Substitutions in a nanobody against a Rap1a immunity protein domain

The starting design is a nanobody (VHH) modelled against a Rap1a immunity protein domain-containing protein from Aestuariivirga litoralis. It sits on a mostly helical patch, using all three CDR loops and part of its framework. All structures and binding effects here are computed, not measured.

Target sequence: MSQSGVMTGADLLDICQPQTIDPVYRLKLSECTGYIIGVSDTFDCKNKALGFNWDSARFNNQQKLVATVIEWMHFHPNYLHYQASGLVASALAGTYPCPSSIAGQ

Starting nanobody: DVQLVESGGGLVQPGGSLRLSCAASESLSDNGFHAWYRQGPGEQRELVAVIGNTENTLYADSVKGRFTISRDNAKNMVYLLMSNLRPEDTAVYYCNRGMNTPWGQGTQVTVSS

This is the structural model for those sequences.
Amino acid sequence: MSQSGVMTGADLLDICQPQTIDPVYRLKLSECTGYIIGVSDTFDCKNKALGFNWDSARFNNQQKLVATVIEWMHFHPNYLHYQASGLVASALAGTYPCPSSIAGQ
Amino acid sequence: DVQLVESGGGLVQPGGSLRLSCAASESLSDNGFHAWYRQGPGEQRELVAVIGNTENTLYADSVKGRFTISRDNAKNMVYLLMSNLRPEDTAVYYCNRGMNTPWGQGTQVTVSS
Repeated sequence: MSQSGVMTGADLLDICQPQTIDPVYRLKLSECTGYIIGVSDTFDCKNKALGFNWDSARFNNQQKLVATVIEWMHFHPNYLHYQASGLVASALAGTYPCPSSIAGQ
Repeated sequence: DVQLVESGGGLVQPGGSLRLSCAASESLSDNGFHAWYRQGPGEQRELVAVIGNTENTLYADSVKGRFTISRDNAKNMVYLLMSNLRPEDTAVYYCNRGMNTPWGQGTQVTVSS
């Protein structure tokens, strides 16, 4: 699964929804949270790179942030073979768009 | 952690219908996403249907047109209405809503004459 050296979206989802009898259940949930929060810390509305940005000022609950990314990924199953970090960034950019400066230009 | 309990499964003939229920142990005030999954004999658990925060839905191709996911936030319930059931729909059905929600025991659906 994650032996390729690149974590895919599918790999991340598996970590985020581990089996309840898994002896490392809580460790996997912590890994899931850490991965998503780590990506969320990289860009904001003033610092976009690689074409991504998001409004980090809307982040007020880590569990909700993680759940939002998981939801986005459930609605994009055909993308799950891509690298997880890009999918997380896409989910964040789509869910927490920066305020539009277009209205003021 | 919110606990989810599946119910409504049973034995049904091909072409029949069932409605599965997913009951939450506490209020789900955020209207977050819910999903139904199933696991057939010797198979991996697969996604069946998703209902999102804005009531948007997605279905696996194998059930599209036959299954309908819905929710009733006042009752903390999510449903899967299954119509025109086929033998290949035989599985244990589970609901879940992301992380920090332990998988329940599921509800068995058996489609057989």

Numbering is sequential along each chain, and residues belong to the nanobody unless marked as the target's. F33 in CDR1 rests on target I70, E71 and H74. In CDR2, V50, N56 and L58 surround target F75, while the N53 backbone hydrogen-bonds to target E71. In CDR3, M99 lies against target L29, V66 and I70. Framework Y37 hydrogen-bonds to target Q17 and H74. This design is the first lead, and each variant is built on and compared with the current lead.

1. Q: What do F33T, T57K and N100Y, one in each CDR, do together? A: They are predicted to be strongly deleterious, and the complex cannot be modelled reliably. Threonine is probably too small to replace the F33 ring against target I70, E71 and H74, although the other substitutions may contribute.

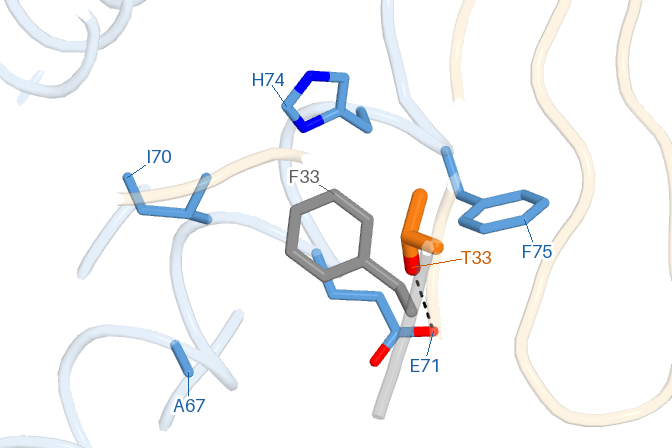
F33T beside target I70, E71 and H74, with the old side chain gray, the new one orange and target residues blue. The close-ups each come from a single predicted structure, whose polar contacts are dashed; the description keeps to bonds found in a majority of the models.

2. Q: How does the design respond to G52E, N53S and N56L in CDR2, plus G98Q in CDR3? A: The prediction is strongly deleterious, with no dependable binding mode. Both glycines lie at the target's surface, where larger residues may crowd it, and E52 could repel target E71. No single cause is isolated.

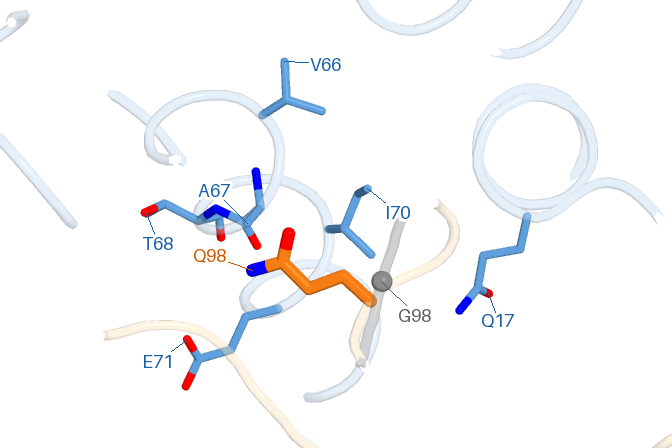
G98Q near target Q17, A67 and I70, with the variant laid onto the earlier pose.

3. Q: What follows from combining F33L in CDR1 with G52A, N53S and N56G in CDR2? A: This variant is predicted to be strongly deleterious, and its placement is uncertain. Leucine lacks the flat ring of F33, and glycine removes the N56 side chain that meets target F75. Either could weaken the fit.

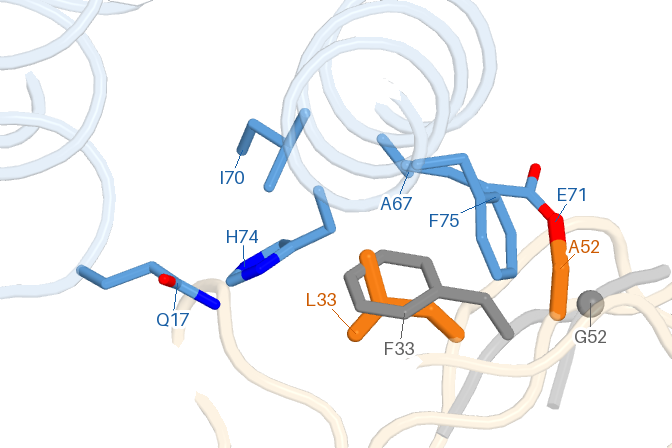
F33L and G52A near target I70, E71, H74 and F75.

4. Q: What is the effect of S29D and G32Y in CDR1 with L58R in CDR2? A: The set is predicted to be strongly beneficial and becomes the current lead. Where glycine made no lasting contact, Y32 lies against target K64 and A67. R58 keeps leucine's contacts with target F75 and P77 and adds a hydrogen bond to the target H74 backbone, as suits a long chain with a donor tip. Position 29 stays uninvolved, so Y32 and R58 are the likelier contributors. Elsewhere, F33 reaches target A67 and framework R45 bonds to the target Q17 backbone, while M99 leaves target I70.

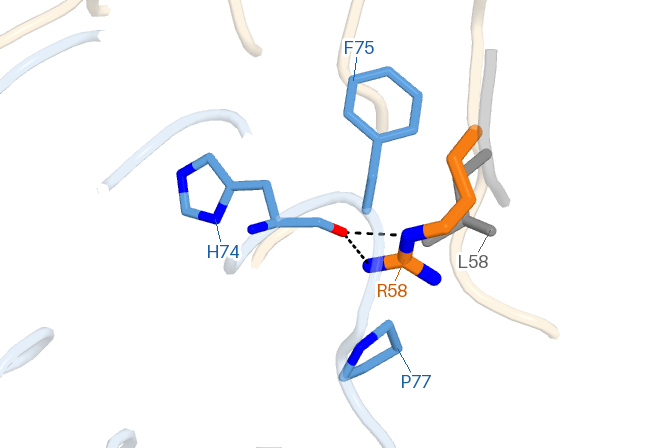
L58R beside target H74, F75 and P77.

5. Q: What does N100L in CDR3 do alone? A: It is predicted to be neutral, so the current lead stays. Asparagine rests against target Q63, whereas leucine only grazes it, and the R45 bond to target Q17 disappears. Neither contact seems decisive here.

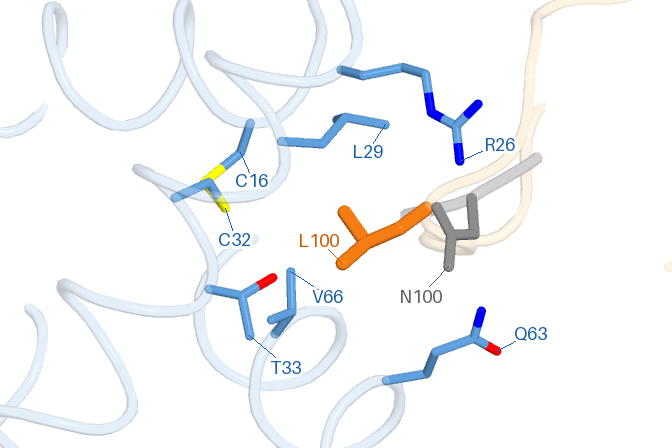
N100L near target L29, Q63 and V66.

6. Q: How does T101S in CDR3 fare? A: The predicted effect is neutral, and it is not kept. Neither side chain holds a steady contact, so removing a methyl group plausibly costs little. Framework W103 gains contacts with target T20 and Y25 without a clear benefit.

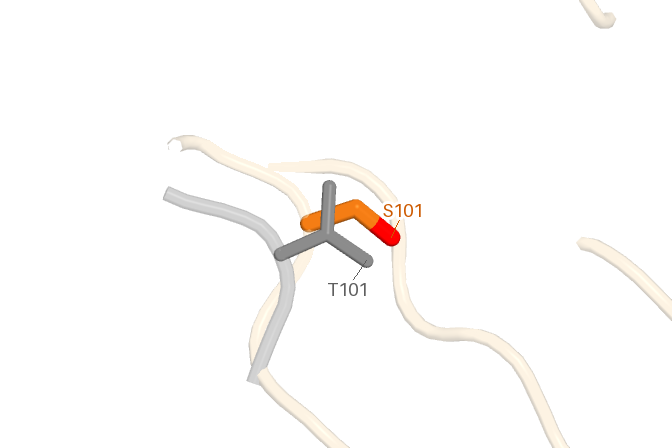
T101S, with no target residue close enough to be drawn.

7. Q: What happens with F33M, R58S and P102I, spread across the three CDRs? A: A strongly deleterious effect is predicted, and no reliable complex emerges. Flexible methionine replaces a rigid ring, and serine is probably too short to reproduce the R58 bond to target H74. P102 is only marginally in contact, but may shape its loop.

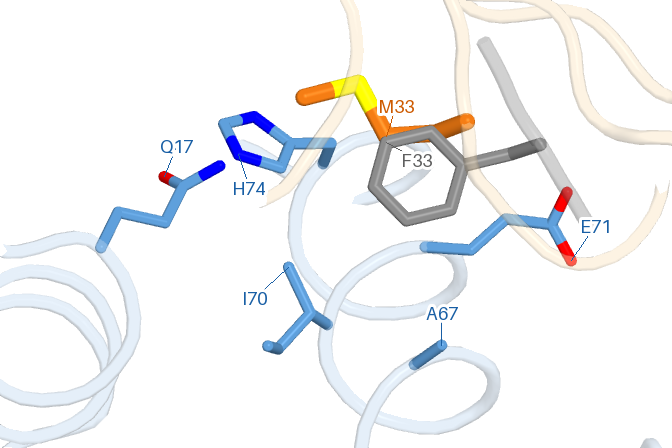
F33M near target A67, I70, E71 and H74.

8. Q: What does N56V in CDR2 do alone? A: It is predicted to be strongly deleterious, leaving the binding mode unresolved. N56 lies against target F75, so a hydrophobic replacement might seem suitable. The contacts do not explain the result, though valine's branching close to the backbone may disturb the loop.

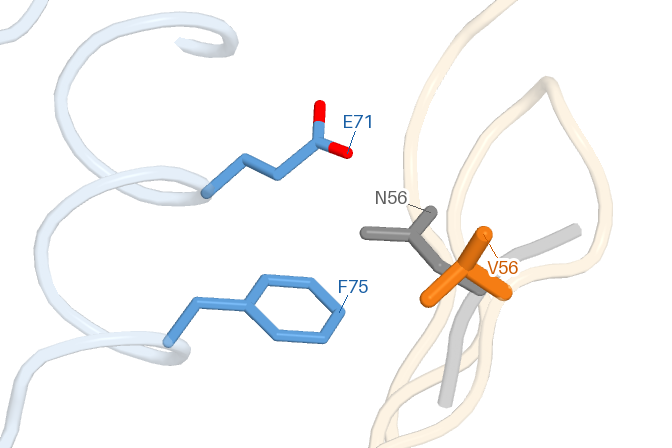
N56V near target E71 and F75, with the variant laid onto the earlier pose.

9. Q: How do N53I and T57E in CDR2 combine with G98A and N100D in CDR3? A: Together they are predicted to be strongly deleterious, with no trustworthy placement. N53 bonds to target E71 through its backbone, so isoleucine could interfere by reshaping the loop. The added negative charges and the methyl group at 98 are also possible causes.

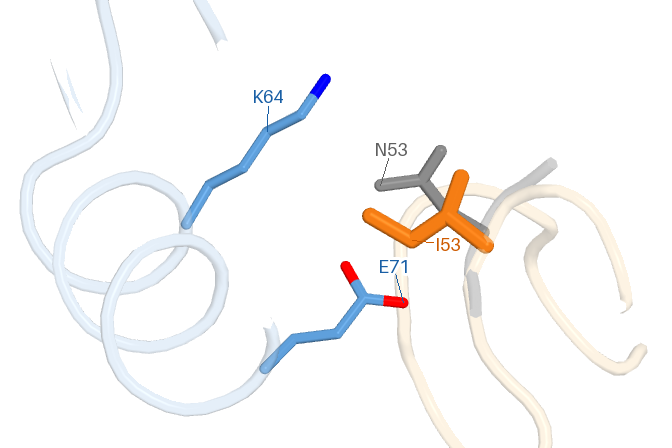
N53I near target K64 and E71.

10. Q: What about N53Y in CDR2 with G98M and N100Q in CDR3? A: The variant is predicted to be strongly deleterious and cannot be positioned with confidence. All three residues grow. G98 already brushes target A67 and I70, so methionine may lack room, but its effect is not separated from the others.

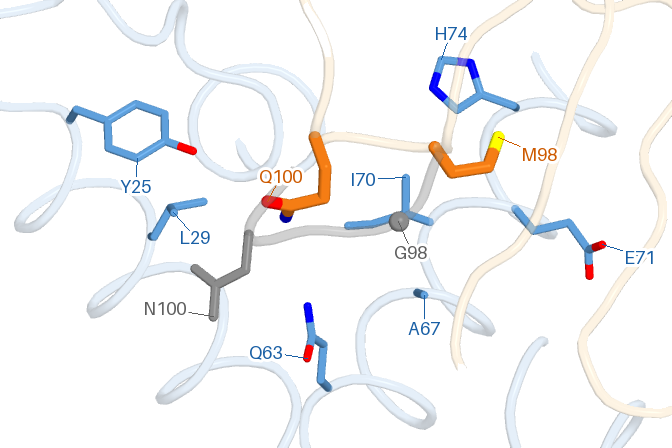
G98M and N100Q near target Q63, A67 and I70.

11. Q: What results from G52N and T57I in CDR2 with N100L and T101S in CDR3? A: The combination is predicted to be beneficial, and all four enter the current lead. Glycine only skirts target E71 and F75, whereas the N52 amide hydrogen-bonds to the first and rests on the second. L100 adds target A67 to the Q63 contact, and W103 meets target T20. I57 remains peripheral and S101 makes no steady contact. Since both CDR3 substitutions are neutral alone, N52 is a plausible source of the gain, though it is not isolated.

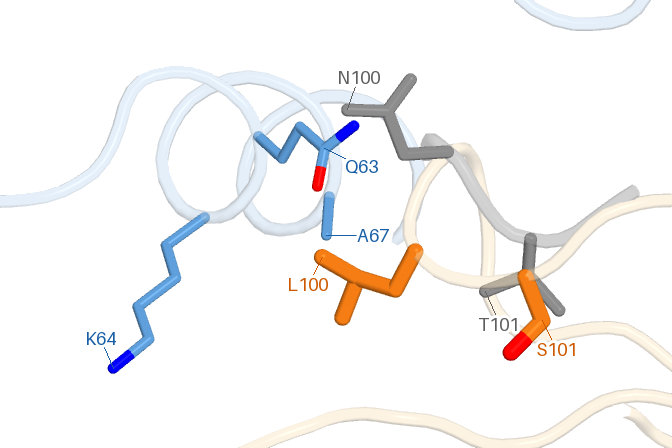
N100L and T101S near target Q63, K64 and A67, with the old binder laid onto the new pose.

12. Q: What does reversing a CDR1 charge with D29K do? A: The prediction is neutral, and D29 stays. Aspartate only brushes target K64 and lysine makes no lasting contact, suggesting that charge matters little at this edge.

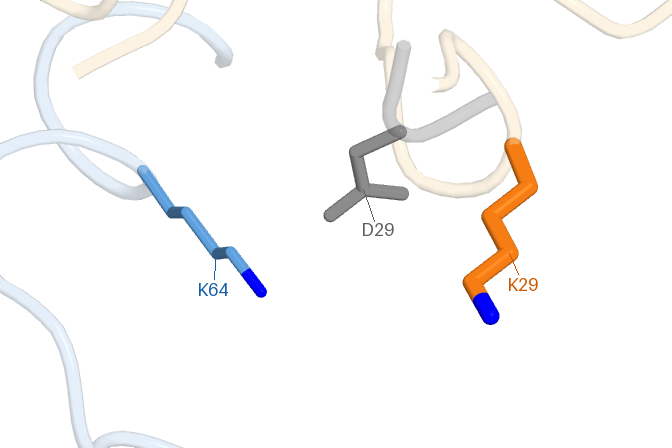
D29K near target K64.

13. Q: How does N56D in CDR2 compare with the current lead? A: It is predicted to be neutral and is not adopted. Aspartate keeps the contact with target F75, and N52 settles closer against target E71. Unlike valine, tested in an earlier lead, aspartate closely matches asparagine, so shape may matter more than charge here.

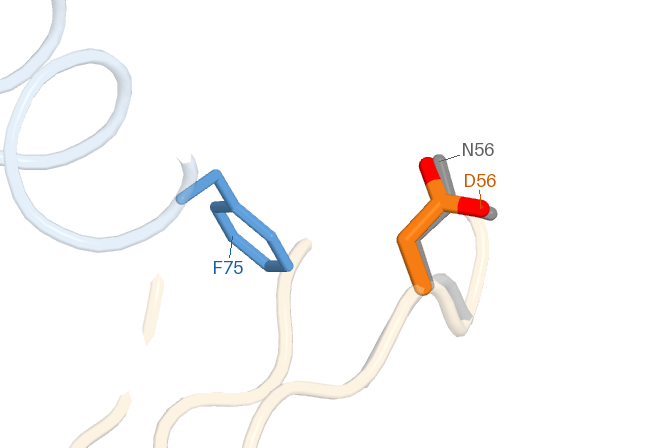
N56D beside target F75.

14. Q: What comes of F33V, R58Y and M99S, one per CDR? A: They are predicted to be strongly deleterious, and the modelled complex is unreliable. The variant removes the F33 ring, the arginine that bonds to target H74, and the methionine lying on target L29 and V66. Their separate effects are unknown.

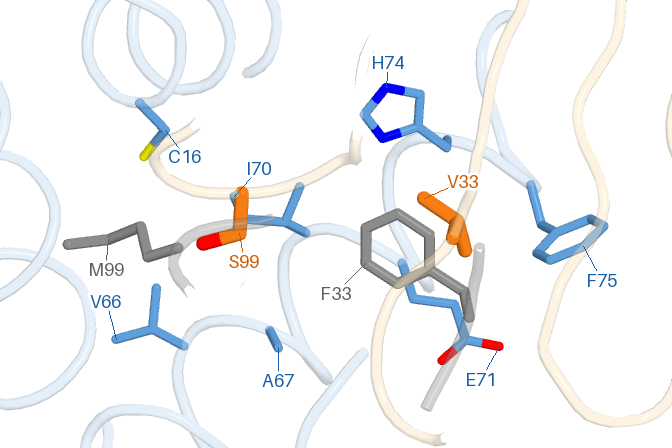
M99S and F33V near target V66, I70, E71 and H74.

15. Q: What if L100N restores the original CDR3 residue? A: A neutral effect is predicted, so L100 remains. Asparagine keeps the contact with target Q63 but loses target A67. As in variant 5, the two residues appear interchangeable.

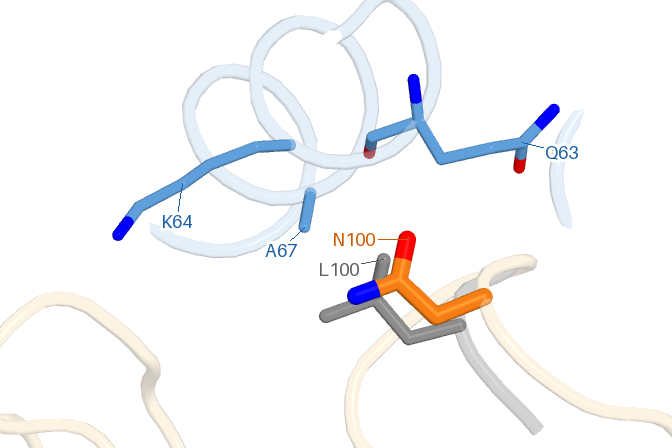
L100N near target Q63, K64 and A67.

16. Q: How do F33M, R58K and G98P, again one per CDR, affect the design? A: The set is predicted to be strongly deleterious, without a credible binding mode. Lysine keeps the charge of R58 but lacks its flat, multi-donor tip. Proline constrains the CDR3 backbone, and the F33 ring is gone. Any of these could be responsible.

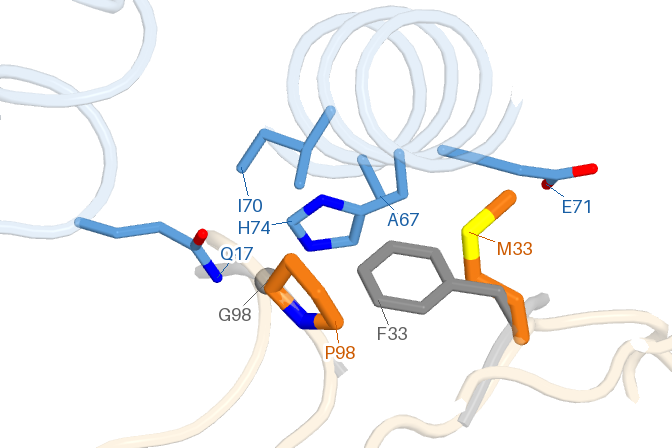
F33M and G98P near target Q17, I70 and H74, with the variant laid onto the earlier pose.

17. Q: What does M99G in CDR3 do alone? A: It is predicted to be beneficial and joins the current lead. Methionine's contacts with target L29 and V66 give way to a hydrogen bond from the G99 backbone to target Q17. L100 now covers target V66, S101 bonds to target Y25, and the N31 backbone bonds to target K64. F33 loses target A67 and V50 loses target H74. Glycine probably lets the loop settle differently, trading side-chain packing for hydrogen bonds.

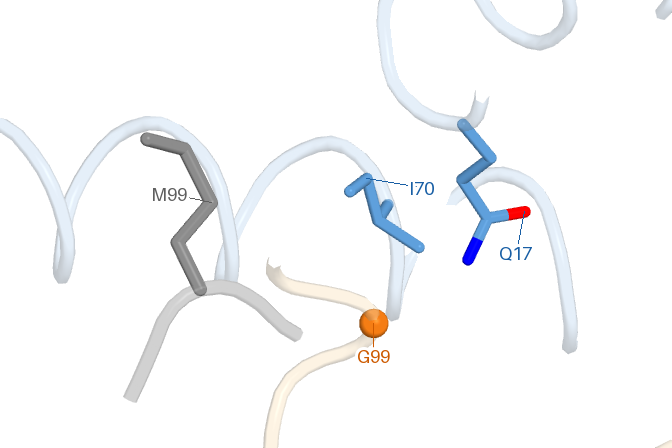
M99G near target Q17 and I70, with the old binder laid onto the new pose.

18. Q: What is the effect of F33K in CDR1 with G98R, S101P and P102L in CDR3? A: The predicted outcome is strongly deleterious, and no convincing complex forms. Two long, charged side chains are introduced near hydrophobic target I70, and proline lacks the hydroxyl that S101 offers target Y25. The damage may be shared.

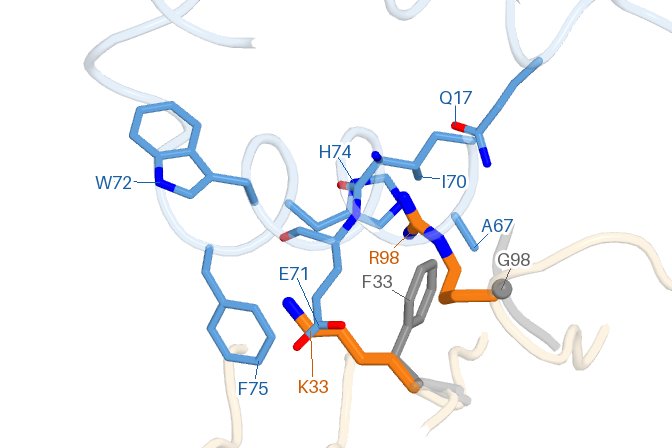
F33K and G98R near target I70, E71 and H74, with the variant laid onto the earlier pose.

The best design overall is variant 17, predicted to be a large improvement on the start. It carries S29D, G32Y, G52N, T57I, L58R, M99G, N100L and T101S, and its interface is modelled with confidence.

Final nanobody: DVQLVESGGGLVQPGGSLRLSCAASESLDDNYFHAWYRQGPGEQRELVAVINNTENIRYADSVKGRFTISRDNAKNMVYLLMSNLRPEDTAVYYCNRGGLSPWGQGTQVTVSS

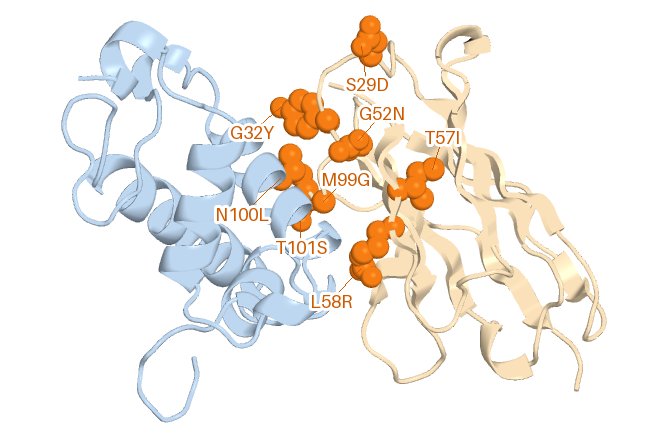
The final complex, with the target pale blue, the binder pale orange and side chains that differ from the start as orange spheres.

For this target, the predictions favor aromatic side chains along the helix, with Y32 on target K64 and A67 and F33 on target I70, E71 and H74. Around target F75 they favor a small amide at 52 that bonds to target E71, asparagine or aspartate at 56, and arginine at 58 reaching the target H74 backbone. In CDR3 they favor glycine at 99, which accompanies a serine hydroxyl at 101 bonding to target Y25. Framework Y37, Q39 and R45 supply hydrogen bonds to the target loop from Q17 to Q19. Positions 29 and 100 tolerate the single substitutions tried.

The clearest substitution to avoid is N56V. Every variant that replaces F33, N53, G98 or R58 is also predicted to be strongly deleterious. Those substitutions always come with others, so keeping these residues is a precaution rather than a demonstrated requirement.